The target was a lecithin retinol acyltransferase family protein from Clostridia, and the sequence used may represent just one domain of it.

Target sequence: MKWVYRECQYGDIIRVKLGSVYHYGIFASEDEVIAFGLPPTAENLKNQQDIKVLATDIDVFSCGNMIETAQLTLNEKRKRQSPDKTVSAARARIGEGSYNLIHNNCEHFVNEIVFGKKISEQELEVRRKWMRFHENKEGL

The starting design was a minibinder of 83 residues: MTKARKFYLELVRGPKSGADRRAAREVIRELRRAKRKGDKKLYQKYSQEALNLFFKFKRENGKKNVVLSPEEADKVIDEAIAL

This is the structural model for those sequences.
């Protein structure tokens, strides 16, 4: 896929560059961008809480940065879920908790929603460690 | 006609309302100001607003959607505000 500037459309994968990293989301409207966590700005990182899938408006998502839209290849267009299914699947996951680092999780979140891609083995290992940590904490 | 001149003309001649004409002129003015001051954050903010107005005016005028690479957009905006 390539990243371009164009008018955002329902079900688009969008991203913003924040310093050296990217934050990814699913565009439903200017009032509804669904992403895993808030954009990783210095202010948002200070409020380190359980990171989860949430919806914000486009201005919260972008933090005043340029919004890039994914331009899919023909093969990627064939493999992707429809815009309606994409947005419905993203909405259904609002409130799902954090498993690993924000940047990897937000990109993997959109890939899972759009393409049905399996979670990477690295991400699965982080999730297993996170679940073991919470099990031990509850046992205290 | 260059892509930059087309972009500029869509912003200045494309609006159908007085409010949109004022918004487009404000965005161009703020881009020029941000460039002169070297204010990258404001330049990015107003670059996005310029793109939003450009896409809106093209749509309202029945024109085809435009797709710009990041490199094309940077060049087009920078050249347009120098016109």
């Amino acid at each position: 896929m390539k990243w371009v500037y164009r008018e955002c459309q329902y079900g688009d994968i969008i991203r913003v560059k924040l310093g050296s990293v990217y934050h990814y989301g699913i565009f439903a409207s200017e009032d509804e961008v669904i992403a895993f966590g808030l954009p990783p700005t210095a202010e948002n990182l200070k409020n380190q809480q359980d990171i989860k899938v949430l919806a914000t408006d486009i201005d919260v998502f972008s933090c005043g940065n340029m919004i890039e839209t994914a331009q899919l290849t023909l093969n990627e267009k064939r493999k992707r879920q429809s815009p309606d299914k994409t947005v419905s699947a993203a909405r259904a996951r609002i409130g799902e908790g954090s498993y690993n680092l924000i940047h990897n999780n937000c990109e993997h979140f959109v890939n899972e929603i759009v393409f049905g891609k399996k979670i990477s083995e690295q991400e699965l290992e982080v999730r297993r460690k996170w679940m073991r940590f919470h099990e031990n904490k509850e046992g205290l | 006609m260059t892509k930059a001149r087309k972009f500029y003309l869509e912003l200045v001649r494309g609006p159908k309302s007085g409010a949109d004409r004022r918004a487009a002129r404000e965005v161009i003015r703020e881009l020029r100001r941000a460039k002169r001051k070297g204010d990258k954050k404001l330049y990015q903010k107003y670059s996005q607003e310029a793109l939003n107005l450009f896409f809106k005016f093209k749509r309202e005028n029945g024109k085809k959607n435009v797709v710009l690479s990041p490199e094309e957009a940077d060049k087009v905006i920078d050249e347009a505000i120098a016109l």

The site lay on two stretches of the target, one running from Trp3 to Gln9 and the other from Gly64 to Gln71, each partly strand and partly loop. The binder faced it with helix 3, helix 4 and the loop between them. Every structure and binding effect described here, however plausible, was computed and not measured. Each mutant was compared with the parent sequence, meaning the best design up to that point.

Once Q48V was made, the binder was predicted to grip the target far more loosely than the parent sequence did. Gln48, on binder helix 3, had rested against the target's Met66 and Ile67 and hydrogen-bonded to the backbone of Ile67. With valine there, the binder could not be placed reliably on the target. Valine is shorter, has no polar side-chain group and sits less comfortably in a helix, so the missing reach and hydrogen bond probably both mattered. Gln48 stayed.

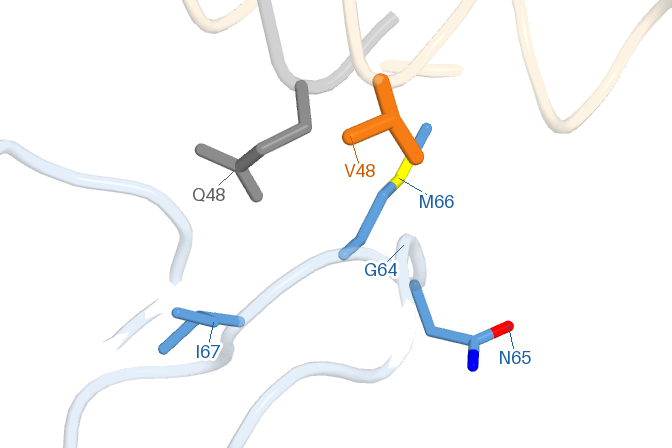
Q48V beside the target's Gly64, Asn65, Met66 and Ile67, with the old side chain in gray, the new one in orange and target residues in blue. Only one of the repeated predictions is pictured each time, with dashes for its possible hydrogen bonds; the text counts only contacts that most of the models share.

Introduced into the parent sequence, A73L produced no net change in predicted binding. Ala73, on binder helix 4, lay against the target's Tyr5, and leucine did the same. Elsewhere, the binder's Pro70 picked up the target's Trp3, while its Phe55 lost touch with Tyr5. The position evidently had room for a larger nonpolar side chain, but leucine seemed only to trade one contact for another. The mutation was not kept.

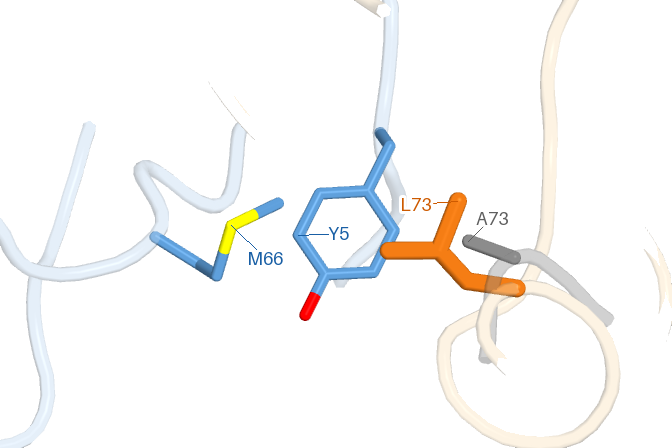
A73L with the target's Tyr5 and Met66.

As I read the prediction, L51H together with F55Y was a large loss for binding. Both positions were on binder helix 3, where Leu51 had leaned on the target's Tyr5 and Phe55 had spread across Tyr5, Arg6 and Glu7. The mutant had no dependable bound arrangement. Each mutation put polar atoms into a nonpolar contact, which can be costly when they shed water and find no partner. The damage could not be assigned to either one, and both were dropped.

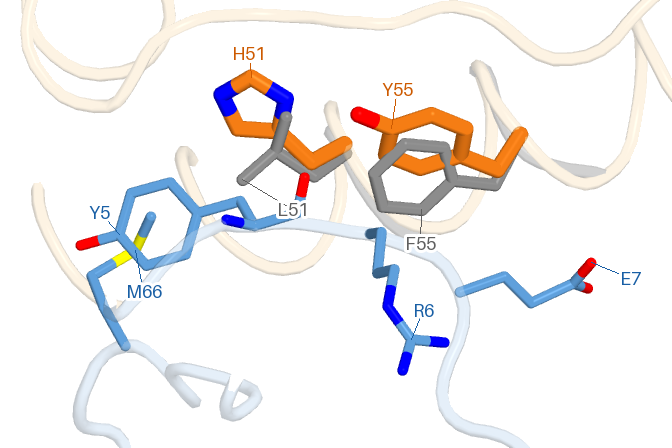
L51H and F55Y laid onto the earlier design's pose, with the target's Tyr5, Arg6, Glu7 and Met66.

The A73W mutant's engagement with the target likely intensified, and by a large computed margin. Where alanine on binder helix 4 had met only the target's Tyr5, tryptophan reached both Tyr5 and Met66. The binder's Leu51 also gained Met66, and its Pro70 gained Trp3. The broad indole ring appeared to bridge the two stretches of the site, offering a flat face that suits both an aromatic ring and a methionine. Leucine had not reached Met66, which suggested that size and shape mattered beyond hydrophobicity alone. This mutant became the parent sequence.

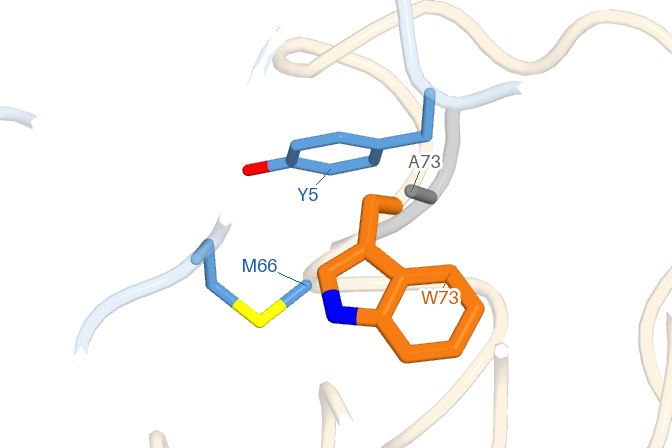
A73W with the target's Tyr5 and Met66.

With V76I in place, the binder was expected to hold the target more tightly than the parent sequence did. Neither valine nor isoleucine at this position on binder helix 4 kept any lasting contact with the target, so the contacts did not explain the gain. Position 76 lay about one turn from the binder's Trp73, and the extra carbon may have improved packing within the binder, though that was conjecture. Ile76 was carried forward.

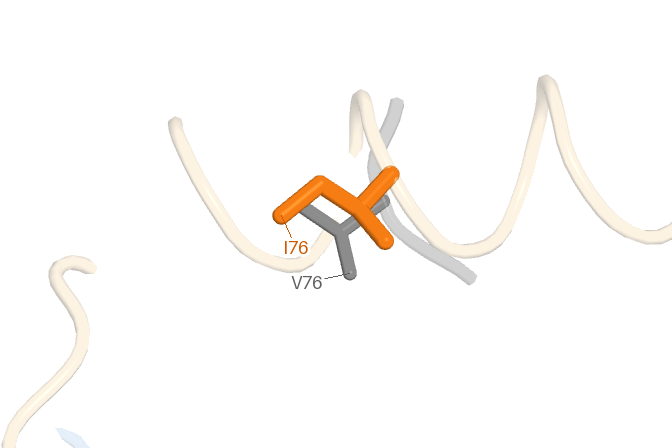
V76I, with no target residue near enough to be drawn.

Added to the parent sequence, N65L and V67L produced a large loss in predicted binding. Both sat in the binder loop between helices 3 and 4, where Asn65 had grazed the target's Gln9 and Val67 had nestled against Val4 and Arg6. No trustworthy complex emerged for the mutant. Valine favors an extended backbone, which may have suited a loop running alongside the target, and asparagine can support turns and polar contacts that leucine cannot. Either mutation or both could have been responsible, and neither was kept.

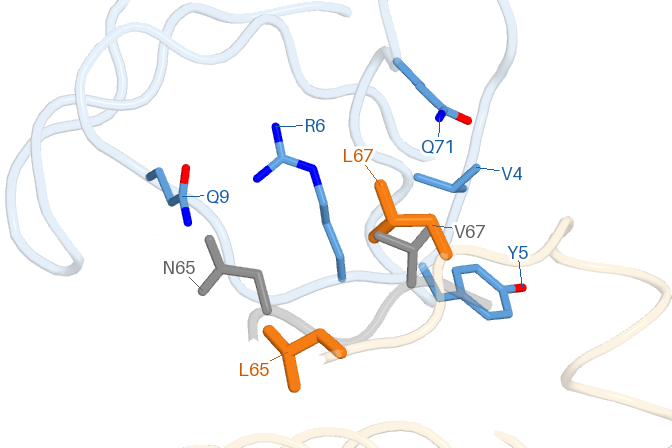
N65L and V67L with the target's Val4, Tyr5, Arg6, Gln9 and Gln71.

By my reading of the models, Q44P with P70F was a gain for binding. On binder helix 3, Gln44 had been hydrogen-bonded to the backbone of the target's Met66 in the parent sequence. Proline gave that up and only brushed Gly64, Asn65 and Met66, while the binder's neighboring Lys45 settled against Gly64. At the start of helix 4, Pro70 had contacted the target's Tyr5, whereas phenylalanine extended over Trp3, Val4, Tyr5 and Glu68. An aromatic ring covering these strand residues was the more obvious source of the gain, but neither mutation was tried alone, so the credit remained with the pair. Both entered the parent sequence.

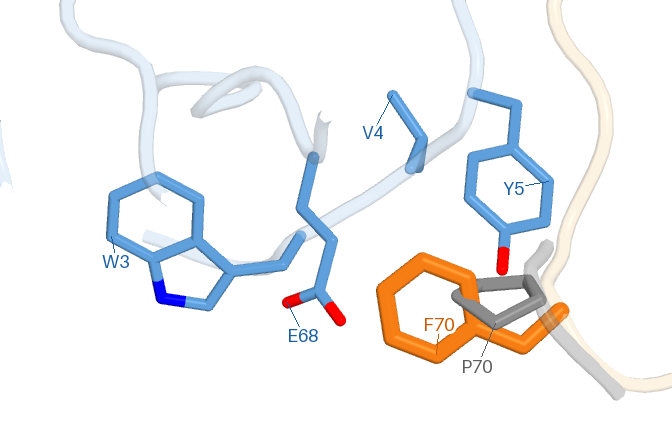
P70F with the target's Trp3, Val4, Tyr5 and Glu68.

The K45R mutant's predicted engagement with the target remained steady. Lys45, on binder helix 3, had made a backbone-to-backbone hydrogen bond with the target's Gly64 and had also lain against it. Arginine kept the hydrogen bond but not the packing. A bond between backbones does not require a particular side chain, and the positive charge was conserved, which probably explained the indifference. Lys45 was retained.

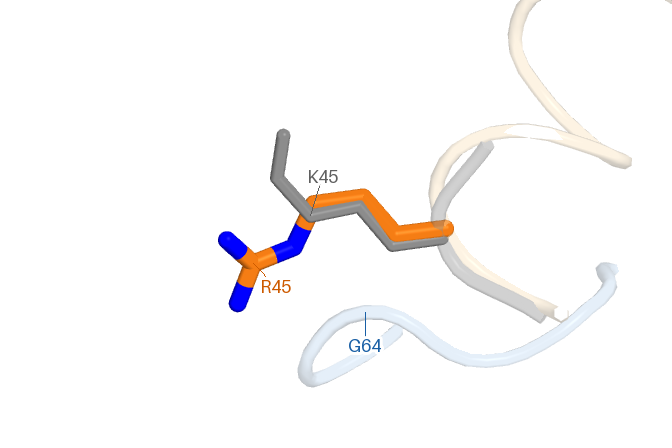
K45R with the target's Gly64.

Once A80L was made, the modelled binder gripped the target about as tightly as the parent sequence did. Position 80 lay toward the far end of binder helix 4, and neither alanine nor leucine had a persistent target contact. The added hydrophobic bulk apparently found nothing on the target to cover. The parent sequence was unchanged.

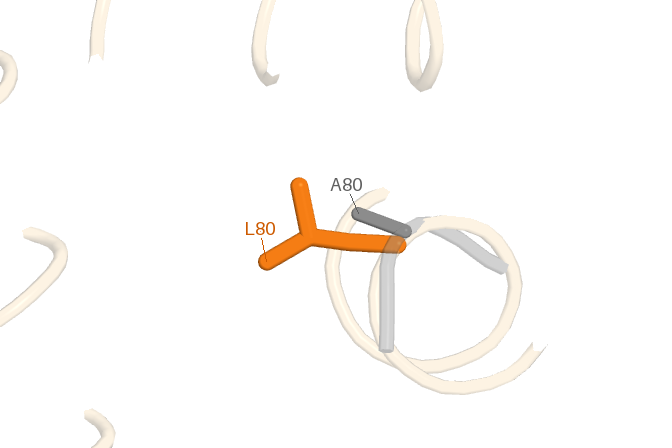
A80L, with no target residue near enough to be drawn.

Placed in the parent sequence, R5E made no appreciable difference to computed binding. The mutation reversed a charge on binder helix 1, where neither arginine nor glutamate engaged the target consistently. That even a reversal went unnoticed suggested that this charge contributed little to recognizing the site. It was not carried forward.

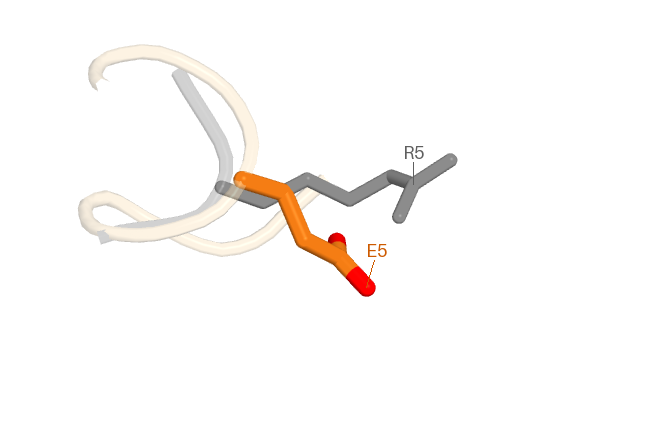
R5E, with no target residue near enough to be drawn.

To my eye, L51V combined with L68W was a severe predicted loss for binding. Leu51, on binder helix 3, had pressed against the target's Tyr5, and Leu68, in the binder loop, had shared a backbone-to-backbone hydrogen bond with the same residue. The mutant's position on the target was left uncertain. Valine may have been too short to reach the tyrosine, and tryptophan may have been bulky enough to push the loop out of register. This was another setback involving Leu51, but again it had a companion mutation, so its own role was unresolved. Both mutations were discarded.

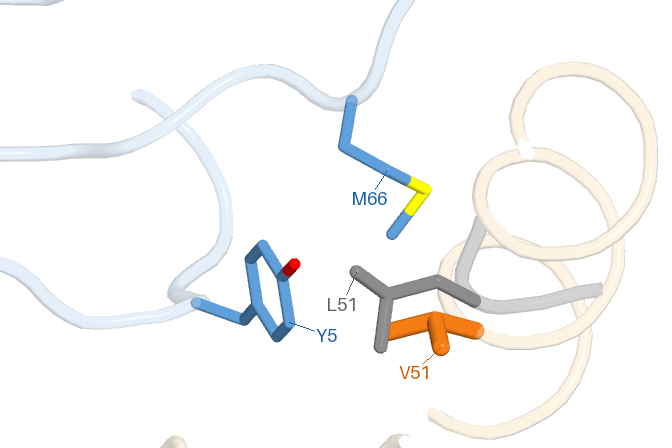
L51V laid onto the earlier design's pose, with the target's Tyr5 and Met66.

The S69I mutant's engagement with the target likely faded, and the predicted drop was steep. Ser69, the last binder loop residue before helix 4, had made only glancing contact with the target's Tyr5, yet the isoleucine mutant yielded no reliable binding geometry. So faint a contact did not account for the result. Serine often caps the start of a helix through its hydroxyl, which isoleucine cannot do, and losing such a cap might have disturbed the binder's adjacent Leu68 and Phe70. Ser69 stayed.

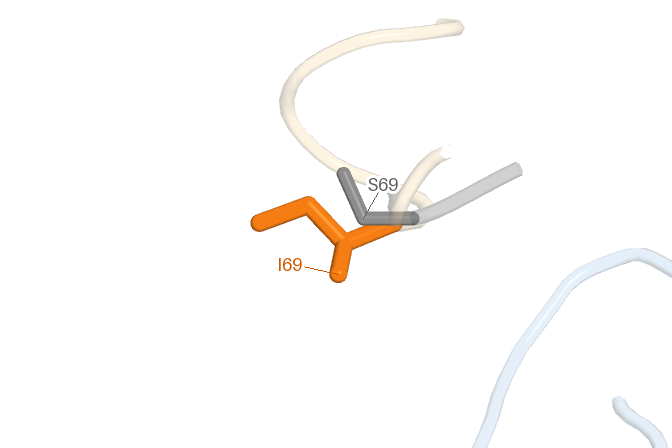
S69I laid onto the earlier design's pose, with no target residue near enough to be drawn.

After W73K, the binder was expected to hold the target much more loosely than the parent sequence did. Trp73, on binder helix 4, still lay against the target's Tyr5 in the parent sequence, although its earlier contact with Met66 was no longer evident. With lysine, the complex could not be modelled convincingly. Alanine and leucine had both allowed a bound arrangement in an earlier background, so losing the ring was perhaps only part of the cost, and bringing a charge into a nonpolar contact may have been the rest. Trp73 was retained.

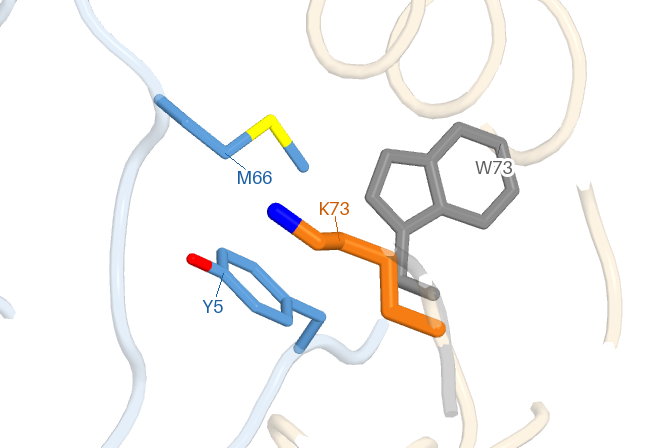
W73K with the target's Tyr5 and Met66.

Introduced together, K6R and A82K produced no net change in predicted binding. Position 6 was on binder helix 1 and position 82 at the end of helix 4, and neither had a stable target contact before or after. The binder's Lys45 stopped resting on the target's Gly64, and as with K45R, that loss carried no evident penalty. Neither mutation was kept.

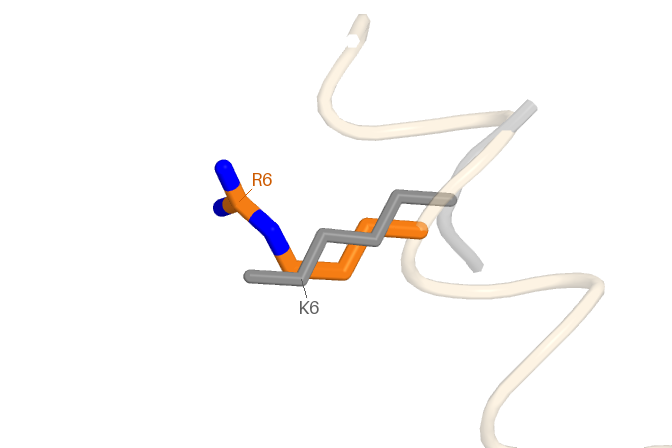
K6R, with no target residue near enough to be drawn.

The way I read it, L9A was a non-event for predicted binding. Leu9, on binder helix 1, had no sustained contact with the target, and alanine had none either. Trimming a leucine can weaken a helical bundle, but any such effect did not show in the modelled interaction. The parent sequence kept Leu9.

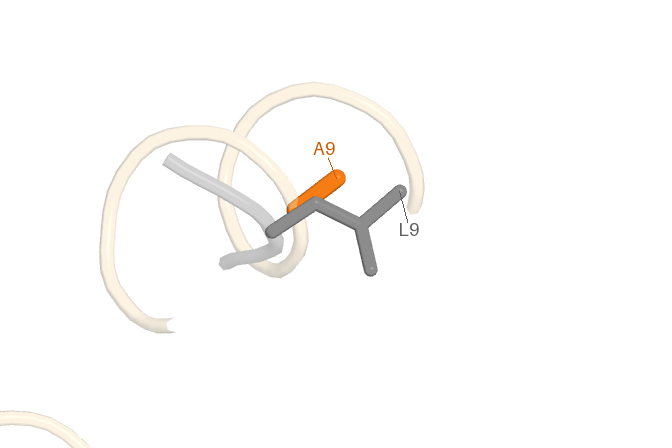
L9A, with no target residue near enough to be drawn.

The D78E mutant's engagement with the target likely held steady in the models. The mutation lengthened an acidic side chain on binder helix 4 while preserving its charge. Neither form maintained contact with the target, so the extra reach seemed to have no use. It was not adopted.

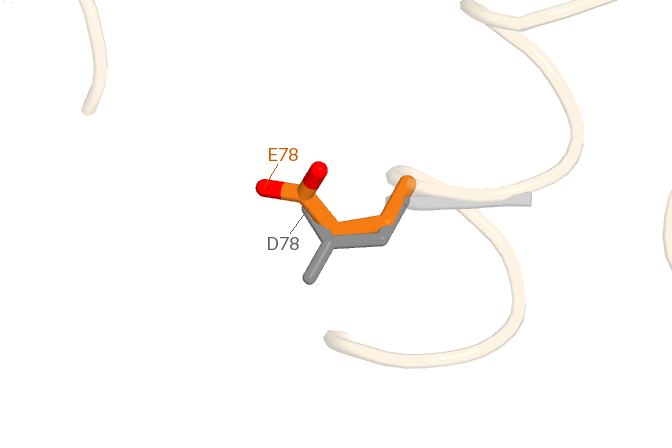
D78E, with no target residue near enough to be drawn.

The best design overall carried Q44P, P70F, A73W and V76I. It was predicted to bind far better than the starting design, and its interface was modelled with confidence.

Final sequence: MTKARKFYLELVRGPKSGADRRAAREVIRELRRAKRKGDKKLYPKYSQEALNLFFKFKRENGKKNVVLSFEEWDKIIDEAIAL

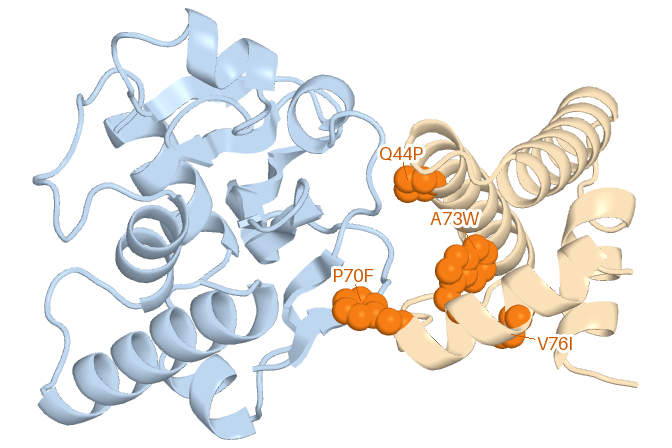
The whole final complex, with the target in pale blue, the binder in pale orange and the side chains that differ from the start as orange spheres.

The predictions favored a binder that surrounded the target's Tyr5 with nonpolar side chains, supplied here by Leu51, Phe55, Phe70 and Trp73. At binder position 73, tryptophan was preferred to alanine, leucine or lysine. Phe70 extended the covered surface to the target's Trp3, Val4 and Glu68, though its benefit was seen only alongside Pro44. Ile76 helped without any steady target contact.

Around that center, the favored design made hydrogen bonds to the target's backbone: from the binder's Gln48 to Ile67, and from the backbones of its Leu68 and Lys45 to Tyr5 and Gly64, respectively. The binder's Ser47 lay against Met66 and its Val67 against Val4 and Arg6, while its Arg59 formed a salt bridge with Glu7 and its Asn65 a hydrogen bond with Gln9.

The models argued against a short nonpolar residue at binder position 48, a positive charge at 73 and isoleucine in place of Ser69. They also disfavored the paired mutations tried at 51 and 55, at 65 and 67, and at 51 and 68, without showing which member was to blame. The mutations tried on helix 1, at position 45 and from position 78 onward left predicted binding essentially unchanged.